The surface this nanobody covers on its target, a Fic family protein from Bacteroidota, is mostly helical: a patch of hydrophobic side chains, with charged residues and a few loop positions alongside. Every structure and every effect on binding described here is predicted by computation rather than measured.

Target sequence: MITLIQAEKIHNILIDSFGGTKGIRDQGGLMSALSRPFQTFEGSDLYITVIEKAAALIESLINKHPFIDGNKRTGYVLMRLLLLDNGRALFQVSNQPL

Starting nanobody: QVQLQESGGGLVQAGGSLRLSCAASGTTSDVLYTGWYRQAPGKQREWVAGILVSGRTSYADFVKGRFTISRDNAKNTVFLQMNSLKPEDTAVYYCNRLDVDQLGGDFPWGKGTQVTVSS

Co-folded model of the target and the binder:
């Protein structure tokens, strides 16, 4: 699981590279989004596959908007990292802005 | 384009050690993640270990405690120290990564480096 400190470091790198304002607007929302892929229901994972976990992560980050700026790009990168850390390659995606 | 080159493989007896290197060539940018992967003949490529830009490391269950991933930021090189090697570790080892400048795609897989562990 990606921690709040790691997510913030990645956000800061992305803001430095692409512009915007650094910062966490909603720390509780960020922690909730980072934990969502690993939620359980009745002792079983709510999101079973790594792809389902990655989708839950990016959806939560985009919807909760926990950073001041760069929520879509940060959400995409964190999704990519979850997939890569589980040995999954993404489909090739355009280099267009997120 | 950034190209990855794996090195450091070889033939070693069970219980031995190897250190693999993943070096990048070409234009470089901030590296958000580097992963090591392996593929034995007739099997799917499987994740071995990863290192985030923050320095956090993660390992597959089958290698935890025997392998250590590390990074030399000055040389933009990532290493896999492999100790207590077993015959089942025999595979071609590959690295791959996520760079800030390459967010839209995956790097092509390189040729890898062969690790062979004899009984």
């Amino acid at each position: 699981m990606i921690t709040l400190i790691q997510a913030e470091k990645i956000h800061n790198i992305l803001i430095d590279s692409f512009g915007g304002t650094k910062g966490i607007r909603d720390q509780g929302g960020l922690m909730s989004a980072l934990s969502r892929p690993f939620q359980t229901f009745e002792g079983s994972d709510l999101y079973i596959t790594v792809i389902e976990k990655a989708a839950a992560l990016i959806e939560s980050l985009i919807n909760k908007h926990p950073f001041i700026d760069g929520n879509k790009r940060t959400g995409y990168v964190l999704m990519r990292l979850l997939l890569l850390d589980n040995g999954r390659a993404l489909f090739q995606v355009s280099n267009q802005p997120l | 384009q950034v190209q990855l080159q794996e090195s450091g493989g070889g033939l070693v007896q069970a219980g031995g050690s190897l250190r693999l290197s993943c070096a990048a060539s070409g234009t470089t940018s901030d590296v958000l993640y580097t992963g090591w992967y392996r593929q034995a003949p007739g099997k799917q490529r499987e994740w071995v270990a990863g290192i985030l830009v923050s320095g956090r490391t993660s390992y597959a269950d089958f290698v935890k405690g025997r392998f250590t991933i590390s990074r030399d930021n000055a040389k933009n090189t990532v290493f896999l120290q492999m100790n207590s090697l077993k015959p089942e570790d025999t595979a071609v080892y590959y690295c791959n990564r996520l760079d800030v400048d390459q967010l839209g795609g995956d790097f092509p897989w390189g040729k890898g480096t062969q690790v062979t562990v004899s009984s």

Residues are numbered sequentially along each chain, without an antibody numbering scheme. Each candidate adds one mutation to the parent sequence, meaning the best design so far.

Which is predicted to bind more strongly, L103K or the parent sequence? The parent, by far. L103, in the binder's CDR3, rests against target F18, R73 and V77, while its backbone hydrogen-bonds to target Y76 and R80. With lysine, no reliable binding arrangement emerges. A positive charge is probably unwelcome among hydrophobic side chains and arginines.

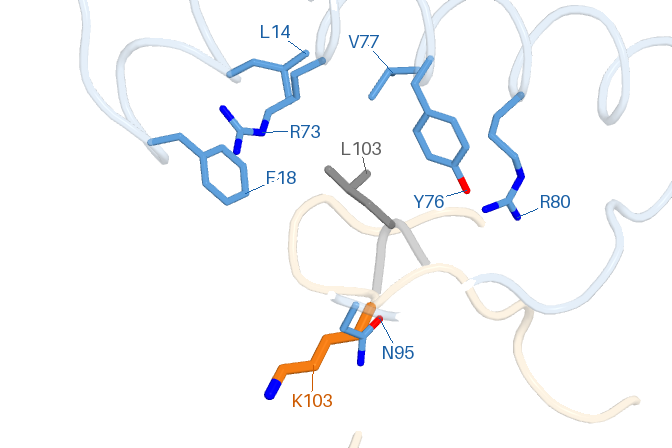
L103K on the parent's pose, with the old side chain gray, the new one orange, and target residues including F18, R73 and V77 blue. Here and below, any dashes link polar atoms that lie close in one sampled model; the discussion ignores those that don't recur across predictions.

In which direction does L32F move predicted binding? Downward. In CDR1, L32 touches target I13, and phenylalanine also reaches I10, L14 and V77. However, binder V53 and R56 lose their packing on target I13 and Q6, respectively. The ring may make its new contacts by crowding CDR2 away.

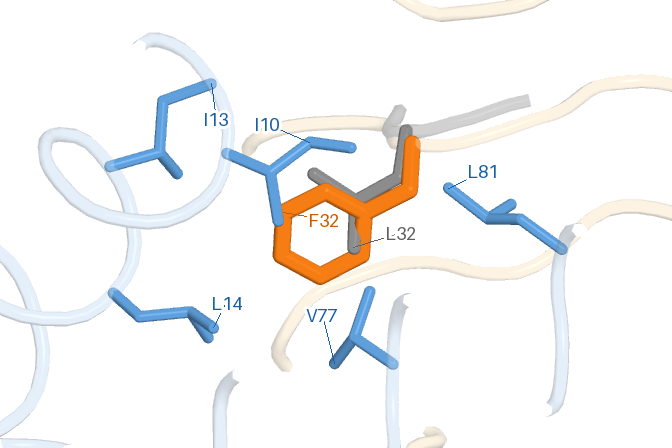
L32F beside target I10, I13, L14 and V77.

Is modelled binding worse or better with S54R? Much worse. S54, in CDR2, only grazes target Q6 and K9, yet the arginine candidate cannot be placed with confidence. A long, positive side chain may be repelled by that lysine.

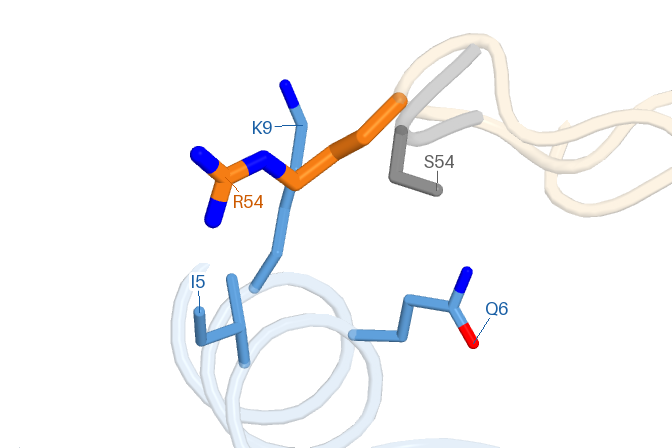
S54R on the parent's pose, near target I5, Q6 and K9.

Does Y33R, if one may ask, loosen the binder's predicted hold? No, the hold is about the same, and the parent stays. In CDR1, Y33 lies against target L81, L84 and D85 and hydrogen-bonds to the L84 backbone. Arginine keeps the packing and trades that bond for a salt bridge to D85, while binder S58 loses its own bond to D85. The gain and losses seem to cancel.

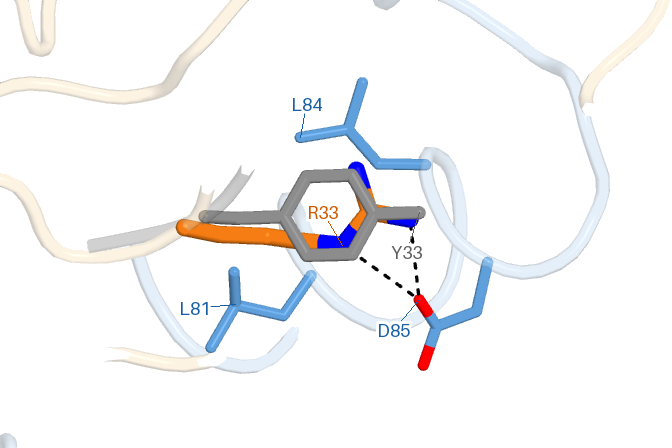
Y33R beside target L81, L84 and D85.

How about V53I: good idea or bad? Bad, as computed binding drops. Both side chains at this CDR2 position meet target I13, and binder V100 even gains contact with target L14. The contacts do not explain the decline.

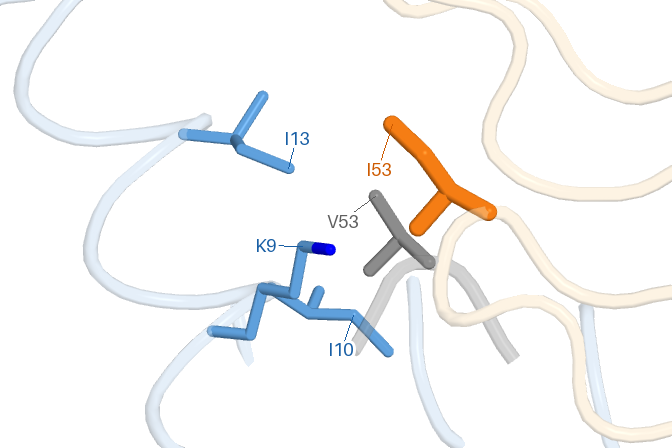
V53I with target K9, I10 and I13.

Set Y33L against the parent sequence: which should bind more strongly? The parent is predicted to be far stronger. The leucine candidate finds no convincing fit. Though hydrophobic, leucine lacks tyrosine's reach across target L81, L84 and D85 and cannot supply its hydrogen bond, and both losses may matter.

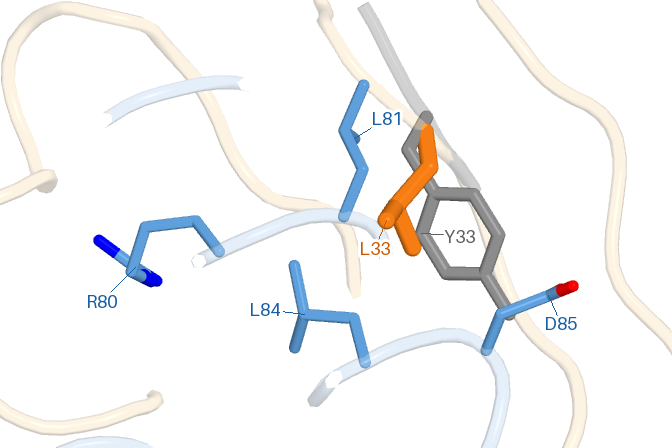
Y33L on the parent's pose, with target R80, L81, L84 and D85.

Which way does expected binding go with L98D? Steeply down. L98, in CDR3, nestles against target R80, L81 and L84, and aspartate leaves the binder's placement uncertain. Pairing with the arginine might look attractive, but burying a charge beside the leucines probably costs more than it could repay.

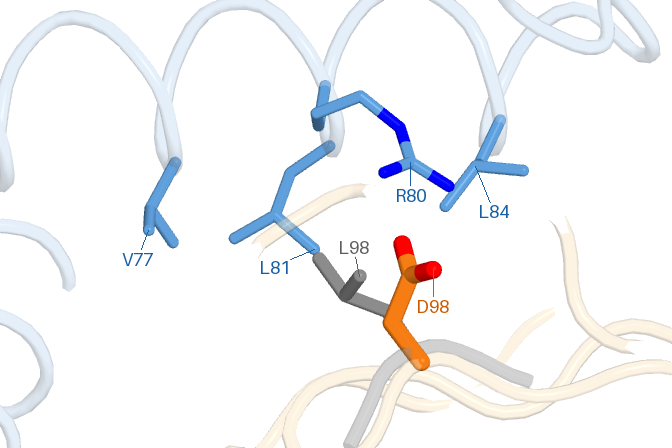
L98D on the parent's pose, among target V77, R80, L81 and L84.

Does Y33F make predicted binding worse or better? Worse. The ring still covers target L81, L84 and D85, but without the hydroxyl, the hydrogen bond to the L84 backbone disappears. So small a chemical change suggests that the bond itself contributes.

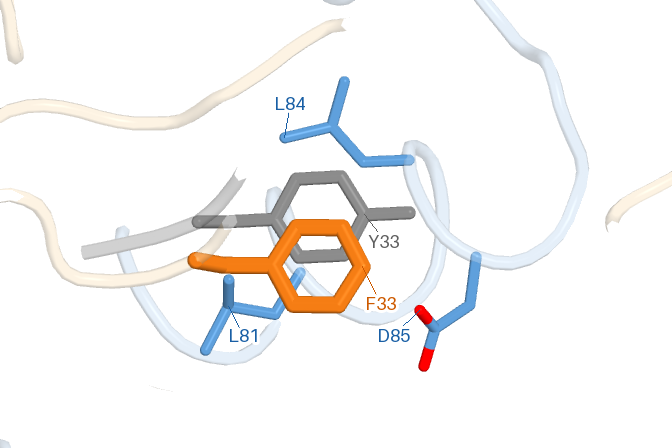
Y33F against target L81, L84 and D85.

Might S58H reduce how well the binder holds on? Yes, the modelled hold is reduced. S58, in CDR2, hydrogen-bonds to target D85. Histidine instead leans on target L90, and the binder shifts position. The larger ring probably cannot fit where serine makes its bond.

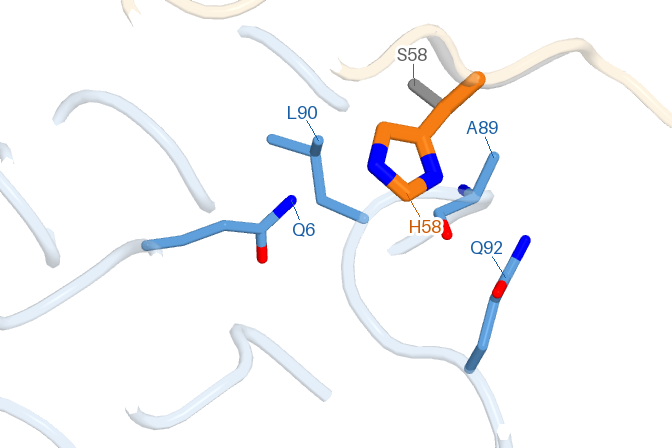
S58H with the old binder laid onto the new pose, near target A89, L90 and Q92.

And Y33S, good move or bad? Bad: predicted binding falls sharply, and no dependable complex is found. Serine has a hydroxyl, but is probably too short to bring it to the backbone of target L84 or to replace the ring's packing.

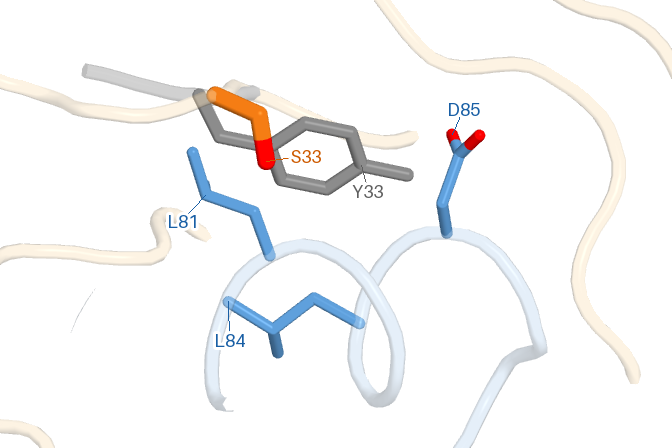
Y33S on the parent's pose, facing target L81, L84 and D85.

Between L32W and the parent sequence, which has the stronger computed binding? The parent, by a wide margin. Leucine fits against target I13, whereas tryptophan yields no trustworthy arrangement. Together with L32F, this suggests limited room, with the larger ring doing more harm.

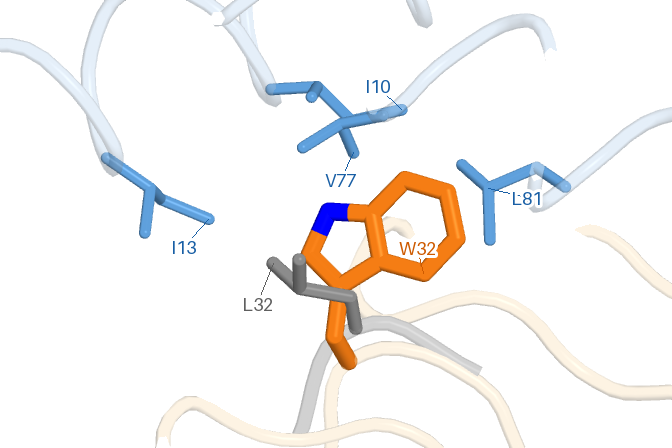
L32W on the parent's pose, beside target I10, I13, V77 and L81.

For G104Y, what is the direction of any predicted change? Upward: binding improves, and this candidate becomes the parent sequence. G104, in CDR3, hardly reaches target Y76 and R80, while tyrosine settles against Y76. The gain plausibly comes from adding an aromatic contact where there was no side chain.

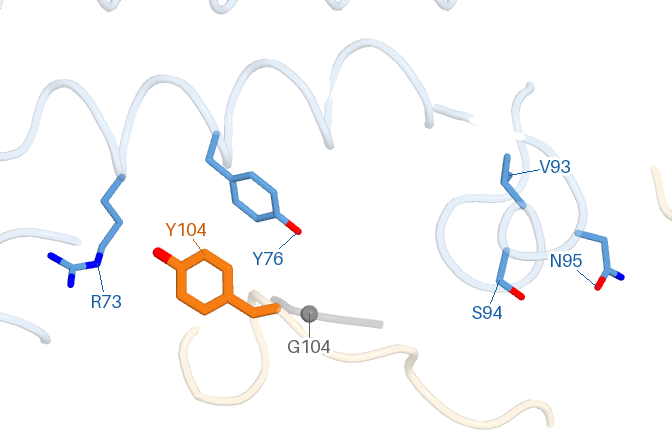
G104Y with target R73, Y76 and V93.

Is binding expected to be worse or better with V100P? Far worse. V100, in CDR3, contacts target F18. Proline meets target I13 instead, and binder R56 loses its hydrogen bond and packing with target Q6. Proline's constrained backbone may reshape the loop and disturb how the rest of the binder sits.

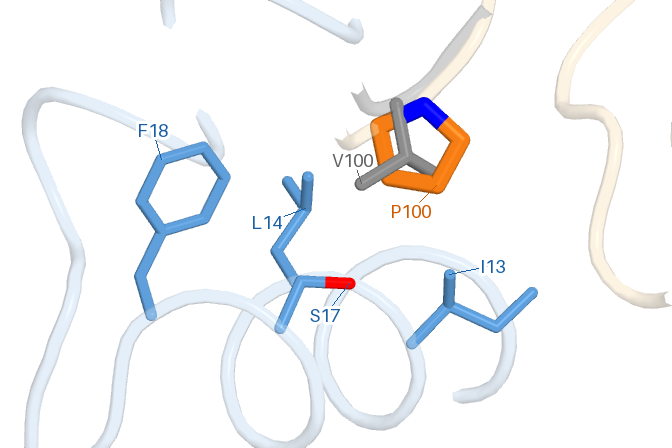
V100P near target I13, L14, S17 and F18.

May we ask whether Y33L weakens the hold with G104Y now in place? Yes, the predicted hold is greatly reduced. In this parent, binder Y33 touches target L81 and L84 and still bonds to the L84 backbone. Leucine again gives no credible placement, so the added CDR3 contact apparently cannot compensate.

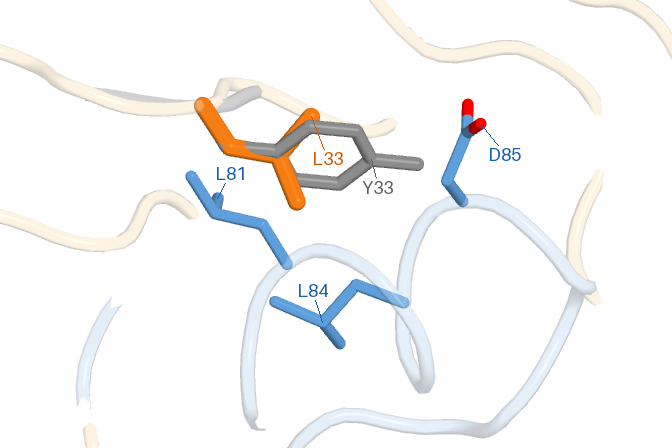
Y33L alongside target L81, L84 and D85.

So, N96L: good idea or bad? Neither, really. Modelled binding holds steady, and the mutation is not kept. This CDR3 position exchanges contact with target F91 for L84 and A89. Binder Y37 gains a hydrogen bond to the target L84 backbone, and the backbone of binder G105 gains one to target R80, but binder D106 also lets go of F91. The exchange appears roughly even.

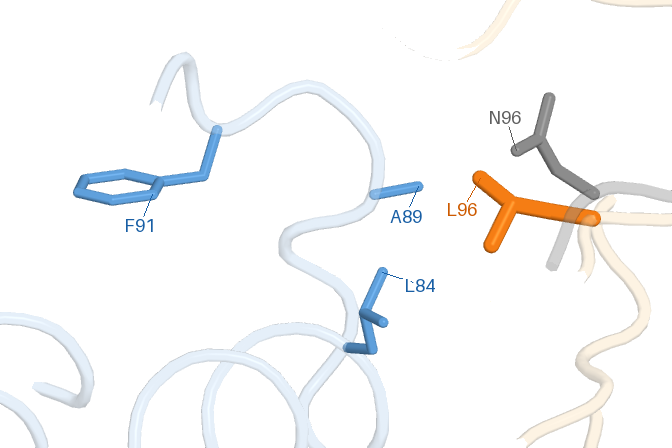
N96L among target L84, A89 and F91.

Rank S54I against the parent sequence: which binds more strongly? The candidate is predicted to, and it becomes the parent. Where serine only brushes target Q6 and K9, isoleucine packs against Q6. Nearby, binder L52 gains contact with target D85, and binder R56 and S58 gain hydrogen bonds to the backbones of target M1 and D85, respectively. Some packing is lost: binder L32 with target I13, binder Y33 with target L81, and binder R56 with target Q6. An uncharged, branched side chain may seat CDR2 in a way that arginine could not.

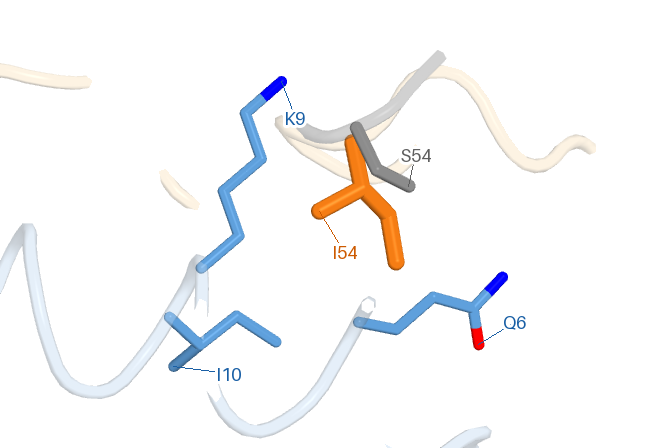
S54I beside target Q6, K9 and I10.

Does V100I send computed binding up or down? There is no clear change, so the parent stays. Valine touches target F18, and isoleucine adds I13, L14 and S17. The site seems to tolerate the extra bulk without rewarding it.

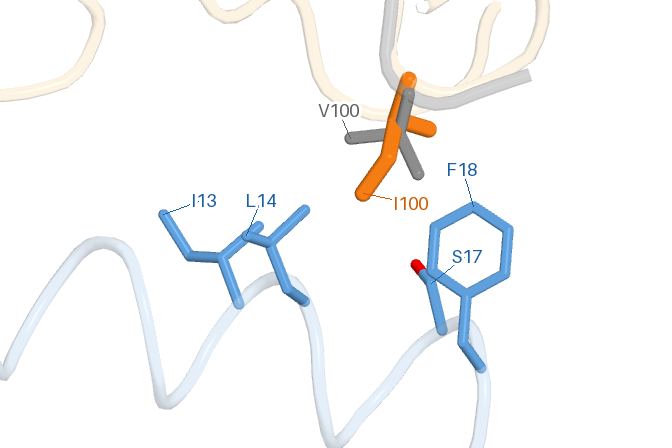
V100I with target I13, L14, S17 and F18.

The best design overall carries S54I and G104Y. It is predicted to bind far better than the starting nanobody, and its interface is modelled with confidence.

Final sequence: QVQLQESGGGLVQAGGSLRLSCAASGTTSDVLYTGWYRQAPGKQREWVAGILVIGRTSYADFVKGRFTISRDNAKNTVFLQMNSLKPEDTAVYYCNRLDVDQLYGDFPWGKGTQVTVSS

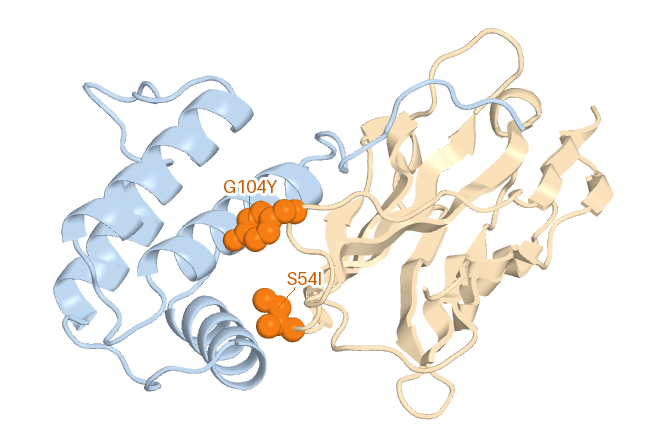
The whole final complex, with the target pale blue, the binder pale orange, and the side chains of binder I54 and Y104 as orange spheres.

The predictions favor a binder that meets this target's helices with medium-sized hydrophobic side chains: L98 against target R80 and L84, L103 against target F18, R73 and V77, and valine or isoleucine at position 100 against target F18. Binder L32 and V53, which end up on target V77 and I13, fare better than their larger replacements. The gains come from filling out lightly engaged positions, with tyrosine at 104 against target Y76 and isoleucine at 54 against target Q6.

Around target L84 and D85, the predictions favor well-placed polar groups. Binder position 33 needs both reach and a polar tip, supplied by tyrosine or about equally by arginine, and position 58 suits a small hydrogen-bonding serine. They argue against lysine at binder position 103, aspartate at 98, arginine at 54, aromatic rings at 32, histidine at 58, proline at 100, and short or purely nonpolar side chains at 33.